The target was the ferrous iron transporter FeoA-like domain-containing protein from Vulcanisaeta.

Target sequence: MSVNNEYISINRVPNNSLVKIVKLGSDRLIDLGLMTGSVIRVLISTPCGPVLVQREDGSVIVLDADIASSTLVSIISRPEPARHRHRRRWGWSH

Starting minibinder: DKELFRLFLRILREIVLQLFKEAKSSEEFKERLKRHAKLLLEQLKDDNHKKIIKFVVYMAISAYSNGMSPEMIEKFLDEIEKIV

Computed backbone of the complex, before any changes:
Amino acid sequence: MSVNNEYISINRVPNNSLVKIVKLGSDRLIDLGLMTGSVIRVLISTPCGPVLVQREDGSVIVLDADIASSTLVSIISRPEPARHRHRRRWGWSH
Amino acid sequence: DKELFRLFLRILREIVLQLFKEAKSSEEFKERLKRHAKLLLEQLKDDNHKKIIKFVVYMAISAYSNGMSPEMIEKFLDEIEKIV
């Protein structure tokens, strides 16, 4: 997958992707511990629906549809198929 | 704890699927689902577990309102169960 210089809405991100927040969809996210530059994992994204994310400390946050559609991210990494037996490298899975 | 949470996810899954069949309006679906979810949420202690239950509720309401097929909602419910 090639990542161009454009950012995408967090609700378009593949499940289990690691992303960096580029633009908050609402200032309320700051109260939840999310800000521009935050690195989070998108556990489940639903088109036109809420998005479930996980912070590095393991806490889970629900972004409602409005906030998710207006929150822009850049993808740091996408999930790979779970074939741990083929490659033994640190950081292959969580 | 974790075993209780897994049981509650399975219960909630069945409630969502049954309401997809039974409900005659989005308002009925939403009201009945939130009522069941409230009972489950009152029994959970872990904040992450509560957030995941709430996510399922909001996702299911959106899915029903947008006319998602039963097969599609079942796939999303399967993905959610993999998280735990």
């Amino acid at each position: 997958m090639s990542v161009n210089n454009e950012y995408i809405s967090i609700n378009r991100v593949p499940n289990n992707s690691l992303v960096k927040i580029v633009k908050l969809g609402s200032d309320r996210l700051i109260d939840l511990g999310l800000m521009t530059g935050s690195v989070i994992r998108v556990l489940i994204s639903t088109p036109c629906g809420p998005v479930l994310v996980q912070r590095e400390d393991g806490s889970v946050i629900v972004l409602d549809a409005d906030i998710a559609s207006s929150t822009l991210v850049s993808i740091i990494s996408r999930p790979e198929p779970a074939r741990h037996r083929h490659r033994r490298r640190w950081g292959w899975s969580h | 704890d974790k075993e209780l949470f897994r049981l509650f996810l399975r219960i909630l899954r069945e409630i969502v699927l049954q309401l997809f069949k039974e409900a005659k309006s989005s308002e009925e679906f939403k009201e009945r689902l939130k009522r069941h979810a409230k009972l489950l949420l009152e029994q959970l202690k872990d904040d992450n577990h509560k957030k995941i239950i709430k996510f399922v509720v909001y996702m299911a309401i959106s899915a029903y309102s947008n006319g998602m097929s039963p097969e599609m909602i079942e796939k999303f419910l399967d993905e959610i169960e993999k998280i735990v």

Every complex described here was modeled, and every binding outcome was a prediction from those models, not a measurement.

## Round 1: Two lysines

We begin with the binder replacements Lys2Arg + Lys82Glu, which were expected to make little difference. The starting design remained the reference, meaning the best design so far. Position 2, in helix 1, made no lasting target contact with either side chain. Glu82, in helix 4, gained a salt bridge to target Arg89, but no net benefit followed.

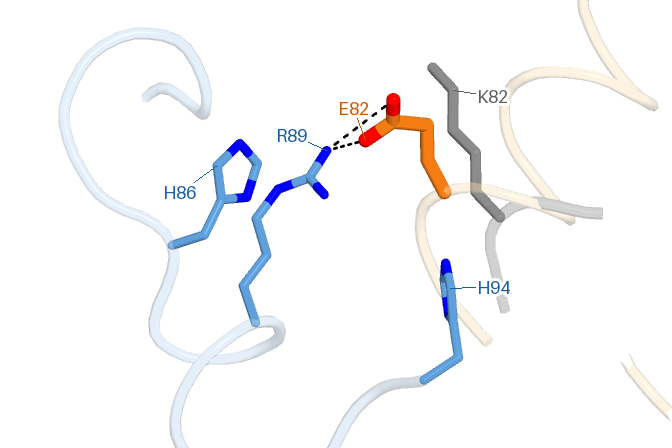
Lys82Glu is shown with target His86, Arg89 and His94, with the old side chain gray, the new one orange and target residues blue. In every panel, a dashed line is a polar contact in that particular model; the text goes by what most predictions agree on, which may be fewer bonds.

## Round 2: Two isoleucines and a serine

Ile53Ala + Ser62Arg + Ile83Val was expected to hurt badly. The contacts hardly explained why: Arg62 kept serine's hydrogen bond to the backbone of target Cys48, and Val83 still touched target Leu43 and Ile44, although binder Phe55 lost target Val51. Position 53 lay outside the interface, so alanine may have weakened the binder's own packing.

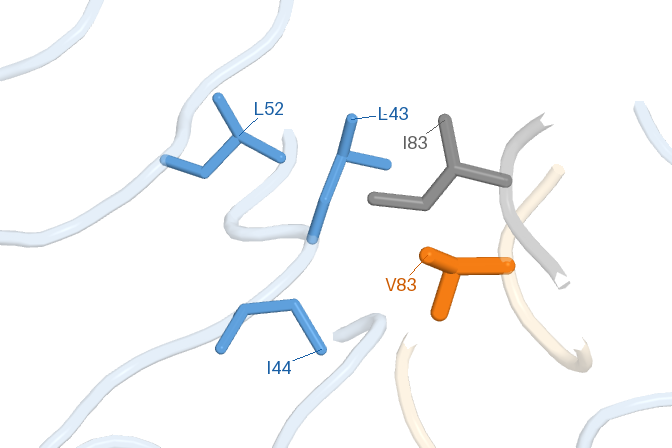
Ile83Val appears beside target Leu43, Ile44 and Leu52.

## Round 3: Along helix 3

Next came Lys51Arg + Phe55Ile + Met59Ile, also expected to hurt severely. In the reference, binder Phe55 lay against a hydrophobic patch of target Ile44, Pro50, Val51, Leu52 and Val62, with binder Lys51 and Met59 on either side. The variant could not be placed reliably. Perhaps isoleucine could not cover that patch as a flat ring did, though its effect was not isolated.

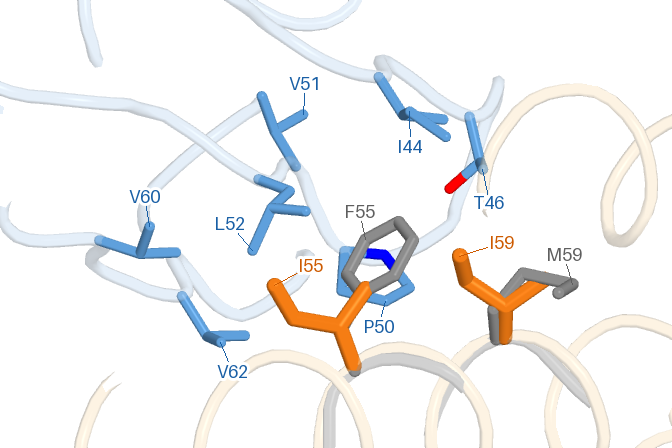
Phe55Ile + Met59Ile is overlaid on the earlier pose, near target Ile44, Pro50 and Leu52.

## Round 4: An asparagine and two rings

Asn48Ala + Phe55Leu + Phe76Asp was expected to hurt greatly, and no dependable binding arrangement emerged. Binder Asn48 had hydrogen-bonded to the backbone of target Gly58 and Val60, which alanine's side chain cannot do. The central ring was gone too, and a charge replaced the ring that had touched target Thr46. Any of these could have contributed.

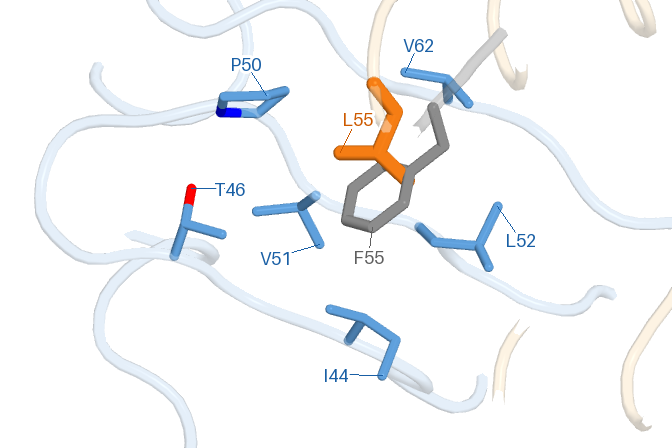
Phe55Leu is shown with target Ile44, Pro50, Leu52 and Val62.

## Round 5: Larger side chains

With Phe55Trp + Tyr58Trp + Ser62Ile, the added bulk was expected to hurt substantially. Both original rings had rested on target Pro50, while binder Ser62 bonded to target Cys48. The variant's placement was uncertain, possibly because the larger groups kept helix 3 from settling against the target.

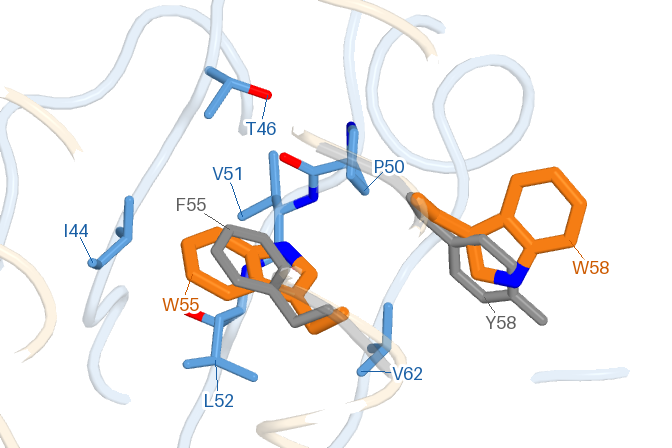
Phe55Trp + Tyr58Trp is superimposed on the earlier pose, beside target Thr46, Pro50 and Val62.

## Round 6: Positions 59, 76 and 83

Met59Ile + Phe76Lys + Ile83Asn was expected to hurt. Ile59 only grazed target Thr46, Lys76 left it, and Asn83 kept target Leu43 but lost Ile44. The binder shifted, giving up hydrogen bonds to target Gly58 and Cys48. A new salt bridge from binder Lys51 to target Asp64 apparently could not compensate for those bonds and the lost nonpolar packing.

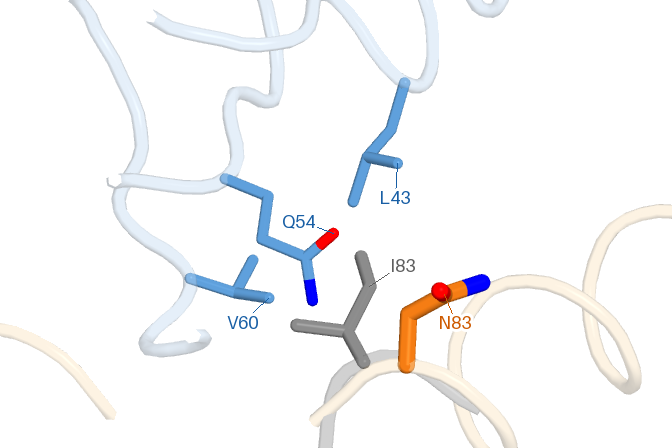
Ile83Asn appears with target Leu43, Gln54 and Val60, with the old binder overlaid on the new pose.

## Round 7: Methionine and alanine

The pair Phe55Met + Glu79Ala was expected to hurt a great deal, leaving no trustworthy model of the complex. Binder Glu79 had only brushed target Asn15 and Ile44, so suspicion fell mainly on position 55. Methionine is hydrophobic, but it lacks the ring's broad, rigid face.

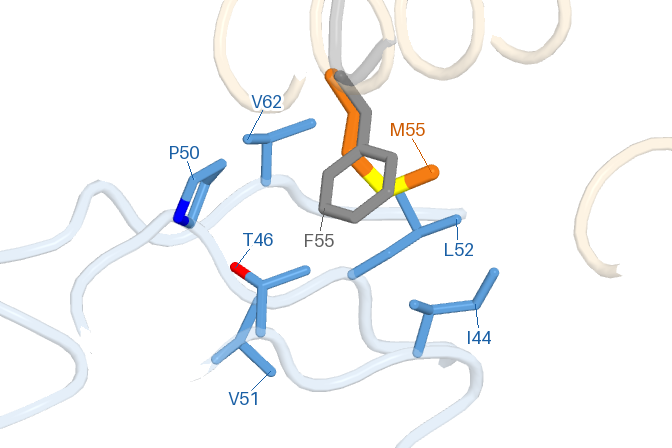
Phe55Met is laid over the earlier pose, among target Ile44, Pro50, Leu52 and Val62.

## Round 8: Beside a target strand

Asn48Pro + Lys51Met + Ile80Val was expected to hurt. Met51 moved from target Val60 to Ile61 and Val62, and Val80 retained target Ile44. Proline, which cannot donate hydrogen bonds, lost asparagine's links to the backbone of target Gly58 and Val60, a plausible source of the setback.

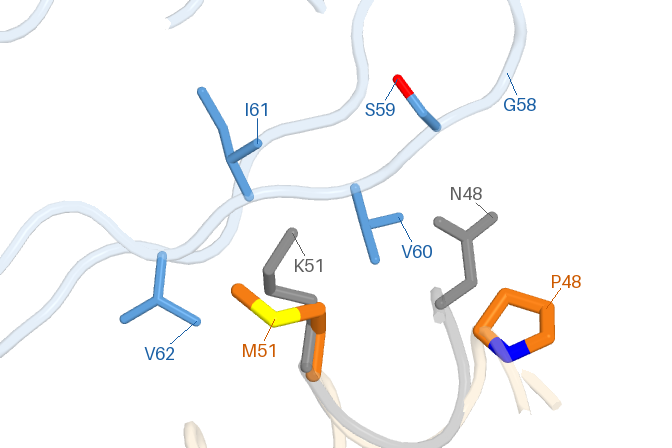
Asn48Pro + Lys51Met is shown along target Gly58 through Val62.

## Round 9: Positions 51, 76 and 82

Lys51Gln + Phe76Leu + Lys82Glu was expected to help, and all three replacements entered the reference. Lysine had simply leaned on target Val60; Gln51 kept that contact and added a hydrogen bond to the backbone of target Val62. An amide suits an exposed strand backbone because it can both donate and accept such bonds. This seemed the likeliest benefit, though it was not isolated. Leu76 gave up target Thr46, and Glu82 had no steady partner.

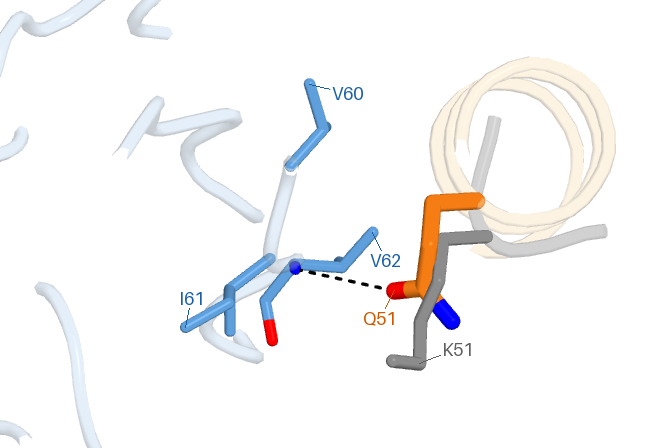
Lys51Gln appears beside target Val60, Ile61 and Val62.

## Round 10: Position 51 and the tail

Gln51Val + Ile80Tyr + Val84Arg was expected to hurt sharply. Val51 touched target Val60 and Ile61 but lost the bond to Val62, supporting a role for the amide. Tyr80 still met target Ile44, while the terminal Arg84 lost valine's faint contacts. The binder also shifted, perhaps to accommodate tyrosine.

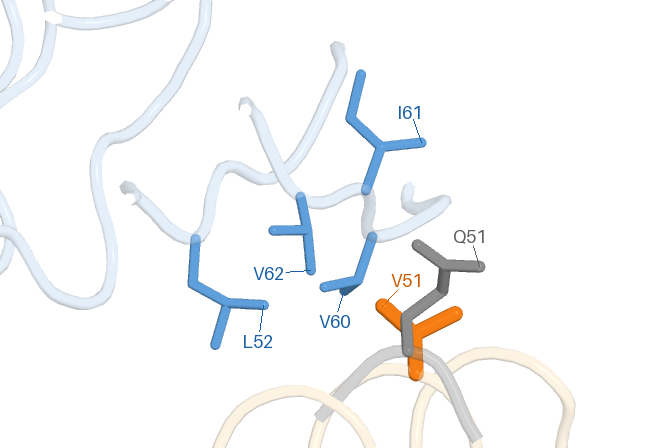
Gln51Val is shown with target Leu52, Val60, Ile61 and Val62.

## Round 11: Two valines

Together, Met59Val + Ile83Val were expected to help, and both joined the reference. Val59 kept target Pro50 and exchanged Thr46 for Cys48, while Val83 stayed on target Ile44. Binder Tyr58 gained target Asp64, and binder Ser62 gained target Pro50 while losing its hydrogen bond to Cys48. The smaller side chains may have allowed a closer fit around the target's loop.

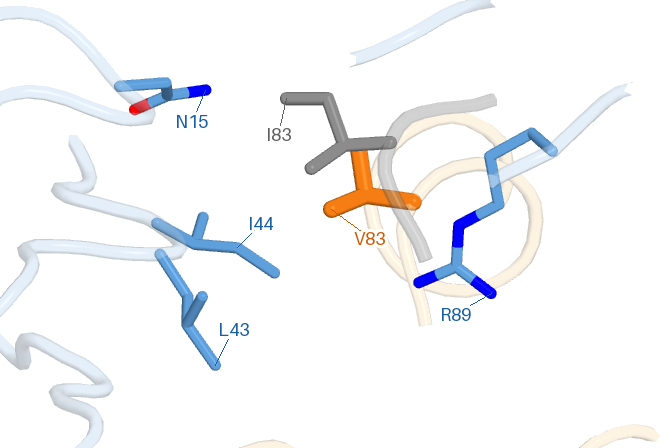
Ile83Val appears with target Asn15, Leu43, Ile44 and Arg89.

## Round 12: Charges on helix 3

Lys54Arg + Asn66Asp was expected to hurt. The original residues had lightly touched target Val62 and Cys48, respectively, and neither replacement held a contact. The binder moved, and its Asn48 lost the bond to target Gly58 and its packing against Ser59 and Val60. Changes at the rim thus seemed able to disturb an anchor elsewhere.

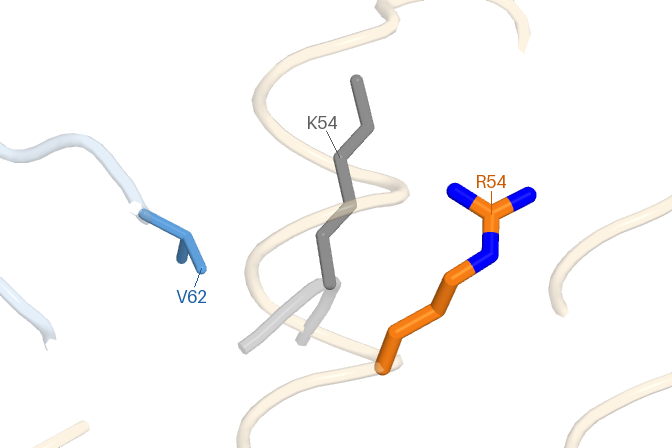
Lys54Arg is shown near target Val62.

## Round 13: Two loops and a helix

The combination Lys24Gly + Ile61Val + Met68Glu was likewise expected to hurt. Of the original residues, only Met68 had reached the target, skimming its Pro47 and Cys48, and glutamate lost that touch. As the binder shifted, its Gln51 lost the bond to target Val62. Altered loop flexibility or internal packing might have been responsible.

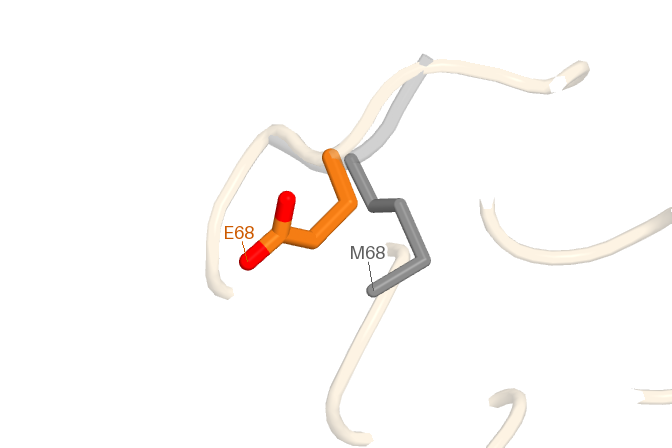
Met68Glu is shown with the old binder overlaid on the new pose and no target residue close enough to draw.

## Round 14: The C-terminus

Glu82Gln + Val83Ala + Val84Leu was expected neither to help nor to hurt, so the reference stood. Position 82 stayed out of contact, Ala83 still reached target Ile44, and Leu84 leaned on Ile44 where valine had only grazed it. The longer leucine may have offset the shorter alanine.

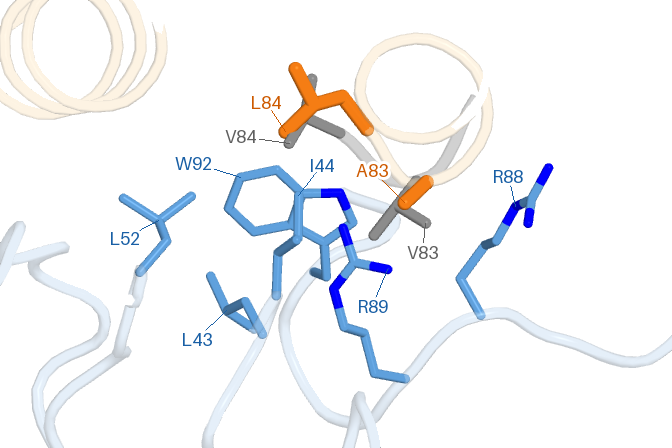
Val83Ala + Val84Leu appears with target residues including Leu43, Ile44 and Leu52.

## Round 15: Helix 1

No appreciable change was expected from Phe8Tyr + Glu14Asn, and the pair was not kept. Neither position engaged the target before or after, which probably explained the tolerance.

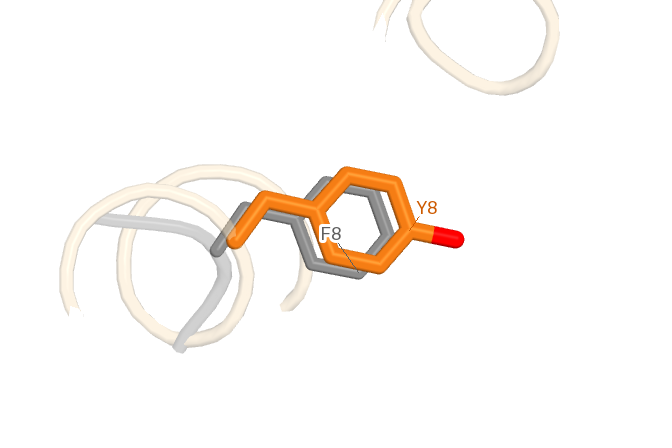
Phe8Tyr is shown with no target residue near enough to draw.

## Round 16: Positions 55, 80 and 84

Phe55Leu + Ile80Met + Val84Glu was expected to hurt heavily, and the variant found no reliable placement. Binder Ile80 and, more faintly, Val84 had bordered the hydrophobic patch covered by Phe55. Glutamate may have suited that surface poorly, but losing phenylalanine was the feature shared with every other variant that could not be placed.

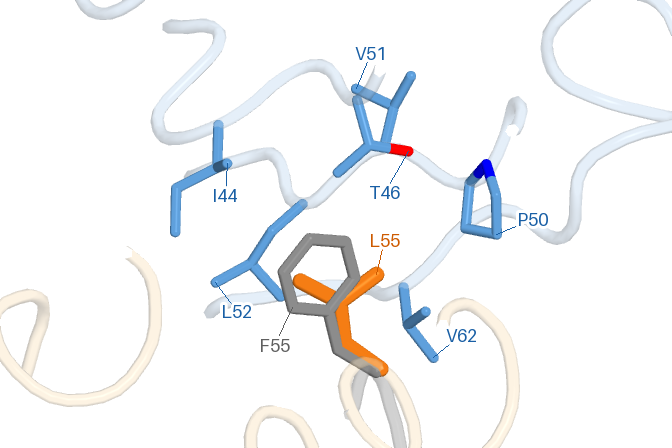
Phe55Leu is overlaid on the earlier pose, against target Ile44, Pro50, Leu52 and Val62.

## Round 17: Around the target's loop

Met68Leu + Leu76Arg + Val84Thr was expected to hurt badly. In the current reference, binder Leu76 rested against target Pro47, which arginine scarcely reached. Positions 68 and 84 lost their light contacts, and binder Val59 lost target Cys48. A long, charged side chain may have been a poor match for this largely nonpolar loop.

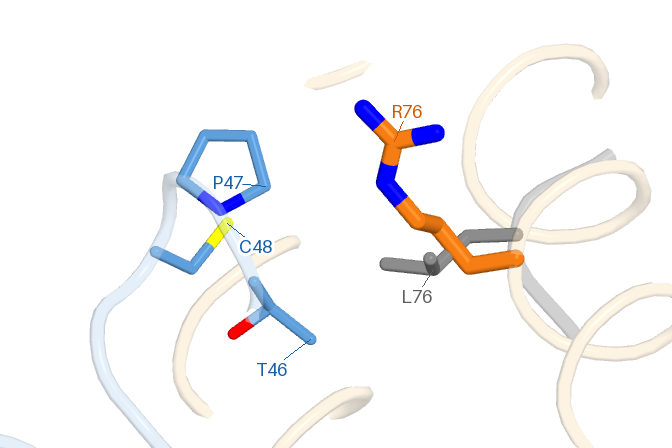
Leu76Arg appears beside target Thr46, Pro47 and Cys48.

## The design and its lessons

The best design came from round 11 and carried Lys51Gln + Met59Val + Phe76Leu + Lys82Glu + Ile83Val. It was predicted to bind better than the start, with a confidently modeled interface.

Final sequence: DKELFRLFLRILREIVLQLFKEAKSSEEFKERLKRHAKLLLEQLKDDNHKQIIKFVVYVAISAYSNGMSPEMIEKLLDEIEEVV

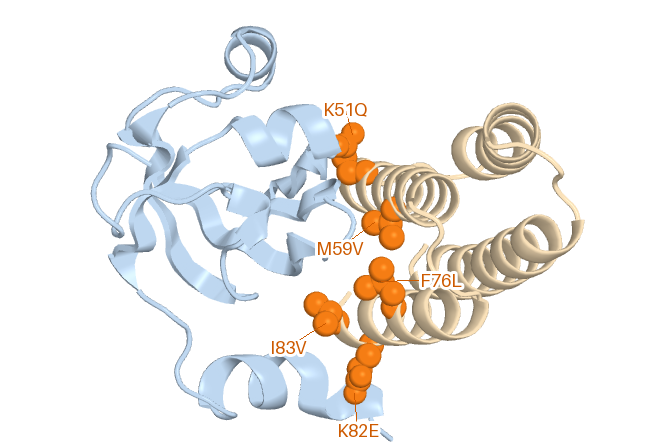
The whole final complex shows the target in pale blue, the binder in pale orange and side chains that differ from the start as orange spheres.

Above all, the predictions favored phenylalanine at binder position 55, spread across target Ile44, Thr46, Pro50, Val51, Leu52 and Val62. Every variant with isoleucine, leucine, methionine or tryptophan there fared far worse, although each carried other replacements too. To one side, the predictions favored amides, binder Asn48 and Gln51, bonding to the backbone of target Gly58, Val60 and Val62. To the other, they favored binder Tyr58 with compact Val59 and Ser62 around target Pro50 and Cys48.

On helix 4, the favored side chains were modest and nonpolar: Leu76 against target Pro47, and Ile80 and Val83 against target Ile44, with some freedom at the tail. The models argued against removing the amides, crowding helix 3 or putting a charge at binder position 76, and they suggested caution with new charges at the rim. What this target appeared to want was a phenyl ring on its hydrophobic patch, amides along its strand and small side chains against its loop.